The target is a [ribosomal protein bS18]-alanine N-acetyltransferase from an unclassified member of the Gemmatimonadota, an enzyme of the family that acetylates the N-terminal alanine of a ribosomal protein. The sequence shown may be one domain of it.

Target sequence: MSDDGHVTIRDATLADVDAIAAIERGTFSDPWSARSFRELVGRPDVVFEVAESPELPLGAIAGYAIVYLADADGDLANLATAAGTRRRGIGRLLLRHSLATARQRGAHLVFLEVRESNQAARALYESEGFTGVGRRARYYAHPVEDALILRKELV

The binder is a helical miniprotein of 83 residues.

Starting binder sequence: SAVEAIDGMSYREKKLLFHMMILYLKEKGSSEAAKELREESKEVLRELRSGVDDSSPEYKKLVDKAKSVYREFLKVAEEIEKQ

In silico complex, binder last:
């Protein structure tokens, strides 16, 4: 298990689901239910990881990531950090770790969507080797906004 | 119908559906038809990521293809569940 000082990345468990659902509700305008997250825990073709940080109150998670796998292709469906831990470092650690896990499980390409206006997330993804490959018009709501589709080759 | 429900799905929901179909076919499908359908399902995912404008004729054709593949999935899944 890698420990980058204070932050630990590990597999999500059923005990994490309520905290994950709360972060999801605070992050996305069309959030998944807790039931949806429960169904993903432990699945071999789903990378589902959480970040723990001692800088948070005891028992809190700092964020989570979900990558769906279909043989050599993956989709980073969720990457979110808790409101009280908006440090750039936690999102990058989650991204790097979940992509490494995806590669270990056979993924060679990973795709994601991001709001066109989300300059911080776009900068993070680009610095980690993602490049633009498409656009989905009016994908997001509140406000309505295009999604950019980004891709990274995991070599 | 379940097939027509695809029209109301977001892009994220369509991707999730196709990931779950691909997993099901990998775990449960051993026939050549199931293997071919799994490959077609992977191609739909790749095309969904192409970034084709969702108001374009090309996107409409892609959604029609997704519905066709899902219709075949339901038939194959039904046959698998009878075994």
């Amino acid at each position: 298990m890698s420990d980058d000082g204070h932050v630990t990345i590990r597999d999500a468990t059923l005990a994490d689901v309520d905290a994950i659902a709360a972060i999801e509700r605070g992050t996305f305008s069309d959030p998944w239910s807790a039931r949806s997250f429960r169904e993903l825990v432990g699945r071999p073709d789903v990378v589902f990881e959480v970040a723990e940080s001692p800088e948070l109150p005891l028992g809190a998670i700092a964020g989570y990531a979900i990558v769906y796998l279909a043989d050599a292709d993956g989709d980073l469906a969720n990457l979110a950090t808790a409101a009280g831990t908006r440090r750039r470092g936690i999102g990058r650690l989650l991204l790097r770790h979940s992509l490494a896990t995806a590669r270990q499980r056979g993924a060679h390409l990973v795709f994601l969507e991001v709001r066109e206006s989300n300059q911080a997330a776009r900068a993070l993804y680009e610095s980690e080797g993602f490049t633009g490959v498409g656009r989905r018009a009016r994908y997001y709501a509140h406000p309505v906004e295009d999604a950019l589709i980004l891709r990274k080759e995991l070599v | 119908s379940a097939v027509e429900a695809i029209d109301g799905m977001s892009y994220r929901e369509k991707k999730l559906l196709f990931h779950m179909m691909i997993l099901y076919l990998k775990e449960k499908g051993s026939s050549e038809a199931a293997k071919e359908l799994r490959e077609e399902s992977k191609e739909v995912l790749r095309e969904l990521r192409s970034g084709v404008d969702d108001s374009s004729p090309e996107y409409k054709k892609l959604v029609d293809k997704a519905k066709s593949v899902y219709r075949e999935f339901l038939k194959v899944a039904e046959e698998i569940e009878k075994q």

Structures and outcomes alike are computed, not measured in any experiment.

The site is a mostly polar surface with a few greasy spots. On the target, Y68 and A70 offer a small nonpolar strip, and the acidic residues D71, D73 and D75 lie close by. E113 adds more negative charge, F111 and W32 offer aromatic surface, and R136 and R138 make one edge positive. The starting binder meets this surface mainly with helix 2 (Y11 to K26) and helix 3 (R38 to R49), followed by a loop around V52 and D54. Its K15, K26, R38, K42, R46 and R49 form salt bridges with the target's acids, while L16, H19, M20 and I22 cover Y68 and A70.

Each step below is compared with the parent sequence, meaning the best design so far. Replacements that improve on it are carried forward; all others are dropped.

Step 1: H19D, R46T, D54E and S55D

These four replacements fall on helix 2 (H19), helix 3 (R46) and the loop after it (D54, S55). Together they are predicted to be severely damaging, and the parent sequence stays as it is. Before the change, H19 rests on the target's Y68 and hydrogen-bonds to D75, R46 forms a salt bridge with D73, and D54 forms one with R138. Afterwards, none of the four new residues is placed reliably against the target. D19 and T46 probably hurt by making the binder less positive opposite acidic residues, but the four changes can't be separated.

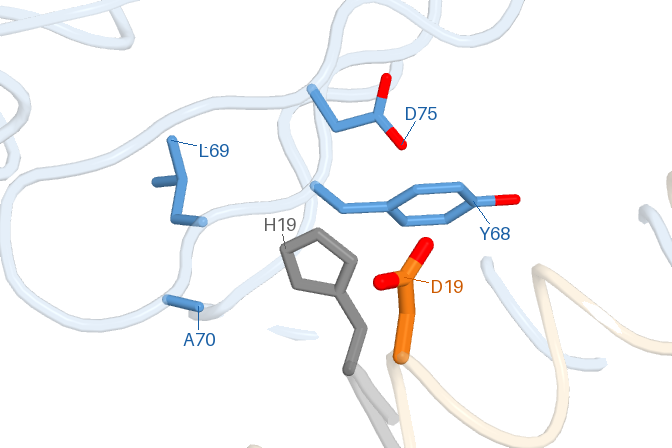
H19D, with the old side chain in gray, the new one in orange and the target's Y68, L69, A70 and D75 in blue. The close-ups each come from a single predicted structure, whose polar contacts are dashed; a bond that most other predictions lack is treated as absent in the text.

Step 2: V52I

V52 sits in the loop after helix 3, and isoleucine is one carbon larger. Predicted affinity hardly moves, so valine is kept. V52 holds the target's R136 through a hydrogen bond from its own backbone, and I52 does the same. A bond made by the backbone should depend little on which side chain is present, which probably explains the tie.

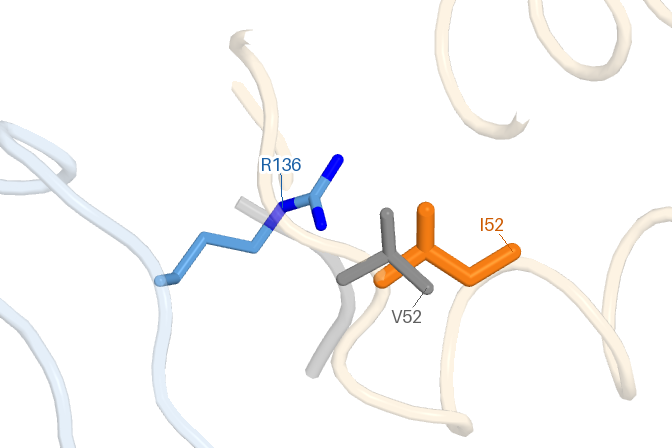
V52I beside the target's R136.

Step 3: R12Q

R12 lies near the start of helix 2, and glutamine takes away its charge and some of its length. The replacement is predicted to destabilize the complex, and R12 stays. The arginine lies against the target's W32, whereas Q12 has no dependable position in the model. The likely loss is the long side chain that covers this aromatic ring.

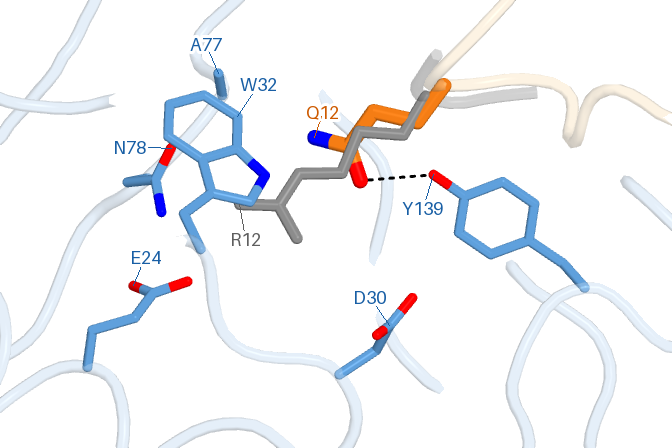
R12Q near the target's W32, E24, D30, A77, N78 and Y139.

Step 4: Y11V

Y11 is at the start of helix 2, and valine is much smaller and has no hydroxyl. Predicted affinity rises, and V11 enters the parent sequence. The tyrosine touches the target's E113, R136 and Y139 and hydrogen-bonds to E113. The valine gives up E113 but still rests on R136 and Y139. Elsewhere, the binder's M20 now meets the target's L40, and its L23 meets P44. A smaller residue may let the helix settle closer, though the contacts only hint at this.

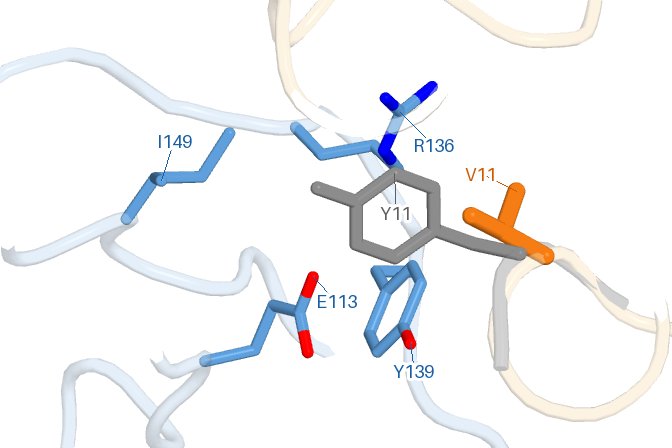
Y11V with the target's E113, R136, Y139 and I149.

Step 5: H19K

H19 is in the middle of helix 2, and lysine replaces its ring with a flexible, charged chain. The complex is predicted to be strongly destabilized, so H19 remains. In the parent sequence the histidine covers the target's Y68, L69 and A70 and hydrogen-bonds to D75. K19 isn't placed with any confidence. Positive charge near D75 evidently doesn't make up for the ring, which suggests that the aromatic surface matters here.

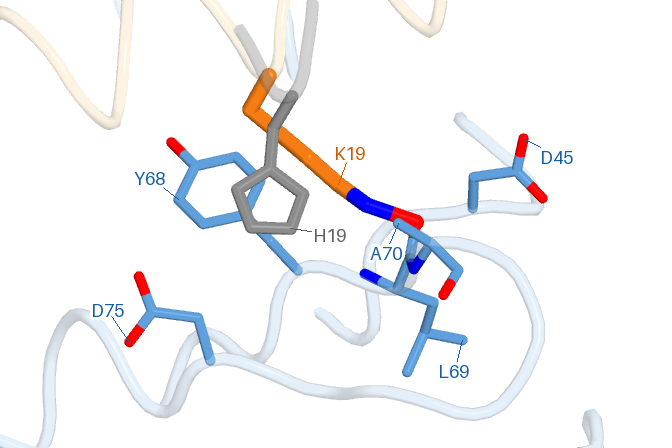
H19K with the target's D45, Y68, L69, A70 and D75.

Step 6: M20K

M20 is the next residue along helix 2, and here a nonpolar side chain gives way to a charged one. The replacement is predicted to be advantageous and is carried forward. The methionine rests on the target's L40 and Y68; the lysine leaves both and only grazes E39 and R43. Attraction to E39 may help, but R43 carries the same charge as the lysine, and such light contacts don't fully explain the gain.

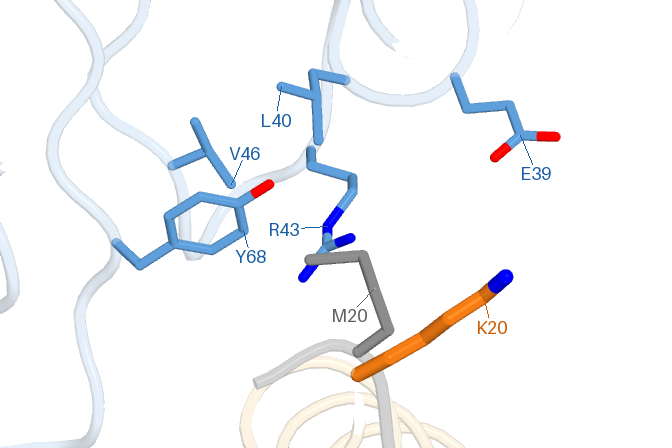
M20K with the target's E39, L40, R43, V46 and Y68.

Step 7: H19Y

Position 19 changes again, this time from one aromatic residue to a larger one. Predicted affinity rises, and Y19 joins the parent sequence. The histidine touches the target's Y68 and L69 and hydrogen-bonds to D75. The tyrosine covers Y68, L69, A70 and D75, and its side chain hydrogen-bonds to both the side chain and the backbone of D75. A broader ring with a hydroxyl plausibly suits a spot where nonpolar surface borders an acid.

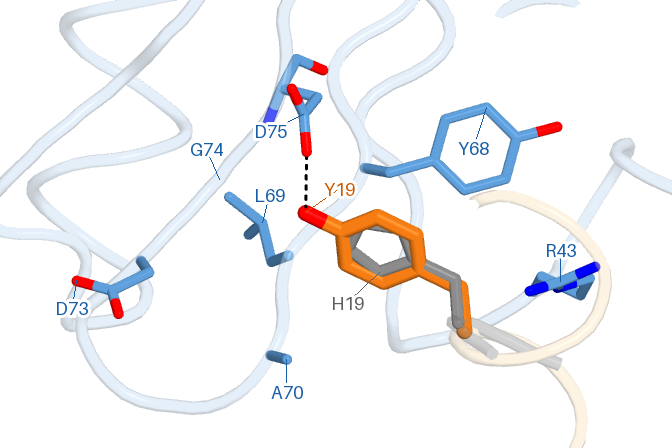
H19Y with the target's R43, Y68, L69, A70, D73, G74 and D75.

Step 8: R12Q

This is the replacement from step 3, now made in a parent sequence that carries V11, Y19 and K20. This time it is predicted to be tolerated, with no real gain or loss, and R12 is kept. The arginine now lies against the target's W32 and hydrogen-bonds to N78 and to the backbone of A77. Q12 only skims W32, A77 and Y139. On contacts alone a loss would be expected, so the contacts don't explain the tie; the effect of this residue seems to depend on its surroundings.

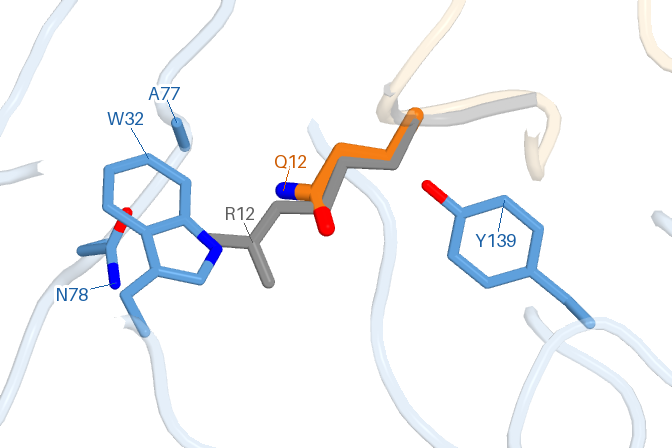
R12Q in the newer parent sequence, with the target's W32, A77, N78 and Y139.

Step 9: V52I

The loop replacement from step 2 is also repeated in the newer parent sequence. Once more the predicted affinity is essentially unchanged, and V52 stays. With either residue, the binder's backbone keeps its hydrogen bond to the target's R136. That fits the earlier inference that the side chain has little say here.

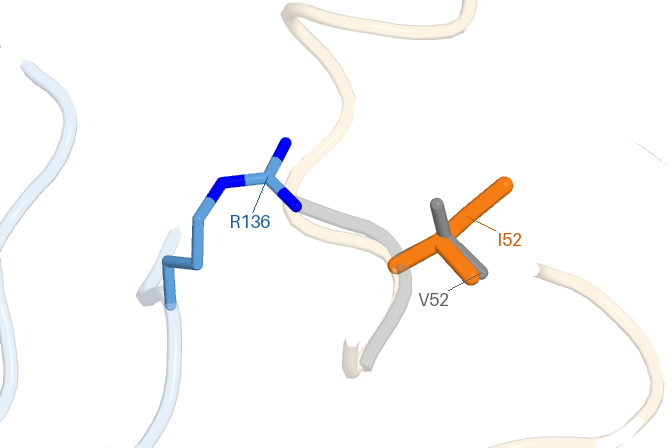
V52I in the newer parent sequence, beside the target's R136.

Step 10: K65S

K65 is on helix 4, away from the target, and serine is shorter and uncharged. Predicted affinity falls, so the lysine is retained. Neither residue makes a lasting contact with the target, so the interface offers no explanation. The cause may lie within the binder itself, but nothing here shows it.

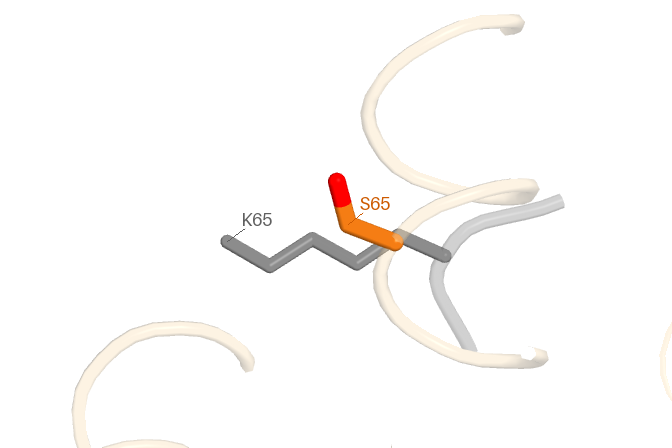
K65S on helix 4, with no target residue close enough to be drawn.

Step 11: Y19D

Position 19 now goes from tyrosine to aspartate, a small acid. This is predicted to be highly damaging, and Y19 stays. The tyrosine's contacts with the target's Y68, L69, A70 and D75 are given up, along with its two hydrogen bonds to D75, and D19 has no trustworthy placement. The ring is gone, and a negative charge near D75 would probably be repelled.

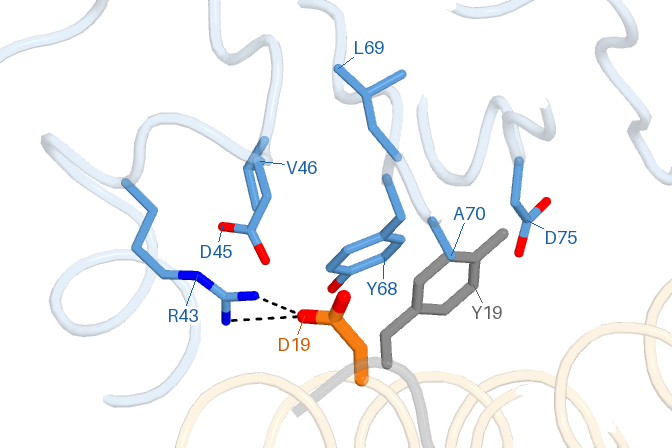
Y19D with the target's R43, D45, V46, Y68, L69, A70 and D75.

Step 12: D54T

D54 is in the loop after helix 3, and threonine is similar in size but uncharged. The complex is predicted to be strongly destabilized, so D54 is kept. The aspartate just reaches the target's R138, while T54 grazes R136 and A137 instead. The neighboring S55 of the binder also loses its hydrogen bond to R138. Losing a negative charge beside arginines may contribute, but contacts this light hardly account for so large a fall.

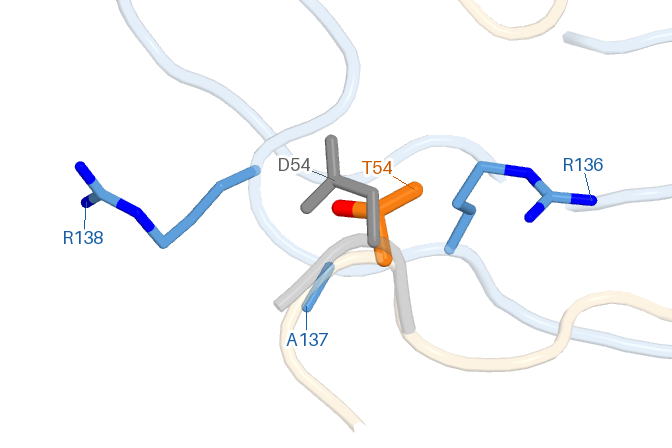
D54T with the target's R136, A137 and R138.

Step 13: I22E, R38K, L45Y and R49L

One replacement is on helix 2 (I22) and three are on helix 3. As a set they are predicted to be very damaging, and none is carried forward. E22 loses I22's contact with the target's A70, and K38 loses R38's salt bridge with D71. L49 still touches D75 and F111 but can't keep R49's salt bridges with D73 and D75. Y45, by contrast, gains contact with Y68 and D75 and a hydrogen bond to D75. Less positive charge facing the acids is a likely part of the problem, though the set doesn't show how much each change contributes.

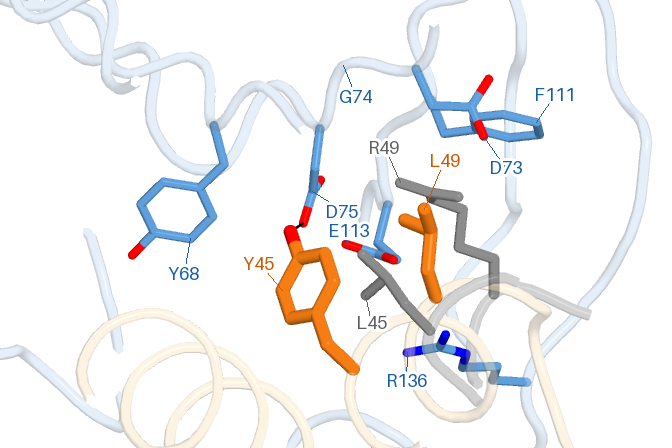
R49L and L45Y with the target's Y68, D73, G74, D75, F111, E113 and R136.

Step 14: R49I

Here position 49, at the end of helix 3, changes alone, from arginine to a nonpolar residue. Predicted affinity falls, and R49 is kept. I49 still rests on the target's D75 and F111, but both salt bridges, to D73 and D75, are gone. The binder also shifts on the surface: its R12 lets go of A77 and N78, and its L16 leaves Y68. The arginine's charge is probably what counts, since the contact with F111 survives.

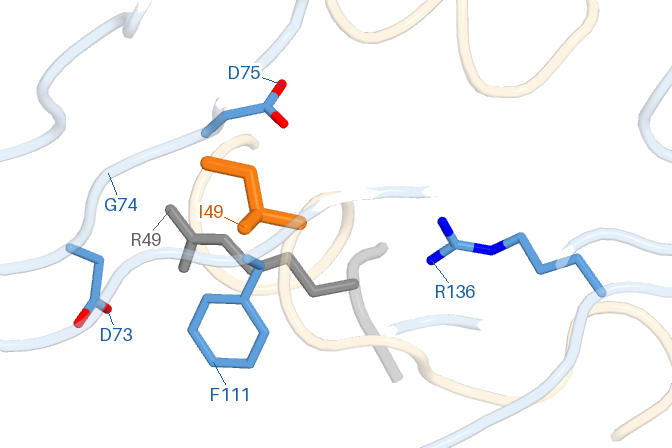
R49I with the target's D73, G74, D75, F111 and R136.

Step 15: I22L

I22 is on helix 2, and leucine has the same atoms in a different branching pattern. Even so, the replacement is predicted to be strongly destabilizing, and the isoleucine remains. I22 sits firmly on the target's A70, which L22 only brushes. The binder's K26 turns to D45, and Y19 loses its hydrogen bond to the backbone of D75. Polarity is unchanged, so side-chain shape is the likeliest reason.

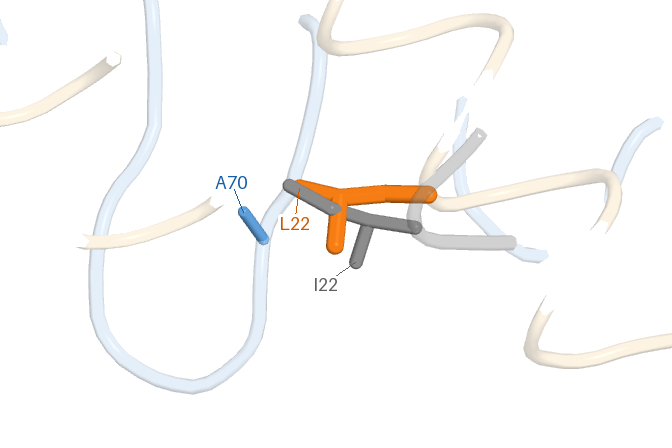
I22L beside the target's A70.

Step 16: R12Q, L16A, L23F and D54T

Three of these replacements are on helix 2 and one is in the loop. Together they are predicted to stabilize the complex, and all four enter the parent sequence. Q12 gives up the target's W32, A77 and N78 and hydrogen-bonds to E113. A16 leaves W32 but keeps Y68. F23 rests on P44 and D45, as L23 does, and T54 merely grazes R136. The binder's K15 also gains contact with D75. A smaller residue 16 and an aromatic residue 23 may ease the fit, but neither is tried alone. R12Q is neutral by itself in this background and D54T is harmful, so the gain belongs to the combination.

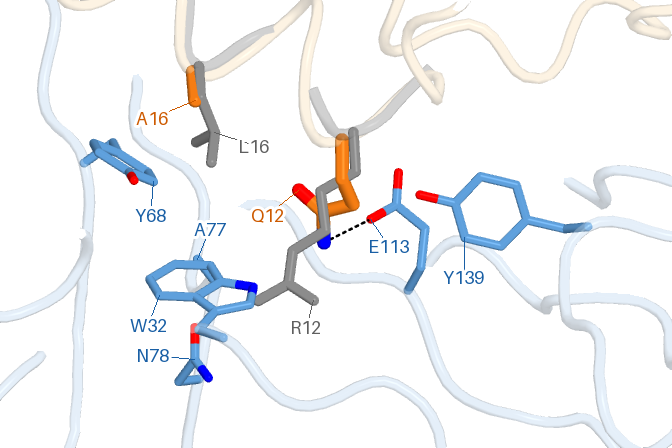
R12Q and L16A with the target's W32, Y68, A77, N78, E113 and Y139.

Step 17: Y19I

Y19 is replaced by isoleucine, which is nonpolar but has no ring. The complex is predicted to be strongly destabilized, and Y19 stays. I19 still touches the target's Y68 and A70 but loses L69, D75 and both hydrogen bonds to D75. A new salt bridge between the binder's K26 and D71 doesn't compensate. Greasiness alone seems not to be enough at this position.

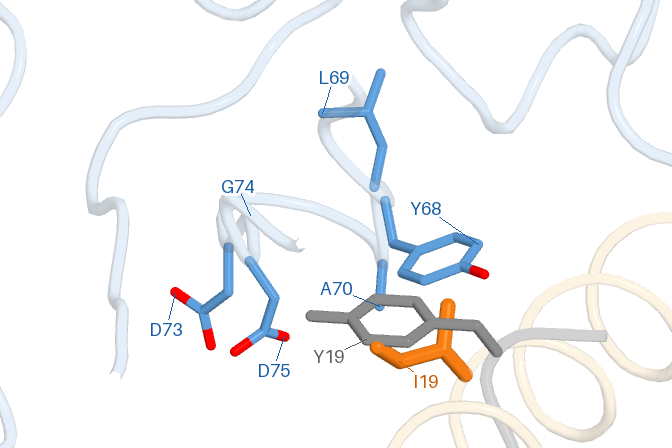
Y19I with the target's Y68, L69, A70, D73, G74 and D75.

The outcome and its lessons

The best design is the one from step 16. It carries Y11V, R12Q, L16A, H19Y, M20K, L23F and D54T, and its predicted affinity is far above that of the starting binder.

Final binder sequence: SAVEAIDGMSVQEKKALFYKMIFYLKEKGSSEAAKELREESKEVLRELRSGVDTSSPEYKKLVDKAKSVYREFLKVAEEIEKQ

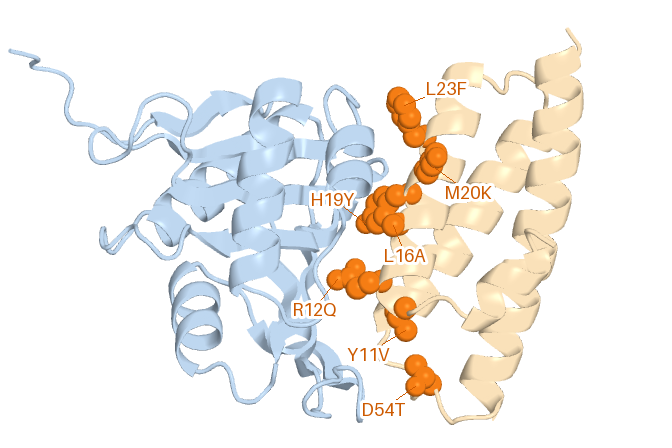
The whole final complex, with the target in pale blue, the binder in pale orange and the side chains that differ from the start as orange spheres.

For this target, the predictions favor a binder whose helix 2 covers the strip around Y68 and A70 while basic residues face the acids beside it. Position 19 is the clearest case. It wants an aromatic side chain that can also hydrogen-bond to D75: tyrosine does better than histidine, while aspartate, lysine and isoleucine are each strongly unfavorable. Position 22 wants isoleucine against A70, and even leucine is a poor substitute.

Position 49 wants arginine, for its salt bridges with D73 and D75; isoleucine keeps the nonpolar contact and still loses affinity in the model. K15, R38 and K42 form similar salt bridges in the final design and are sensible to keep, though only R38 is ever varied, and only within a group.

At the edges, valine is favored over tyrosine at position 11 and lysine over methionine at position 20. Position 52 accepts valine or isoleucine, since its backbone makes the contact with R136. K65 is best left alone, although the contacts don't say why.

Some points stay open. Glutamine at position 12 is harmful, neutral or part of a gain, depending on the surrounding sequence. Threonine at position 54 is harmful alone yet present in the best design. Alanine at 16 and phenylalanine at 23 are supported only as part of that same set. What the predictions advise against most clearly is an acid or a ringless side chain at position 19, a reshaped side chain at position 22, and the loss of positive charge at position 49.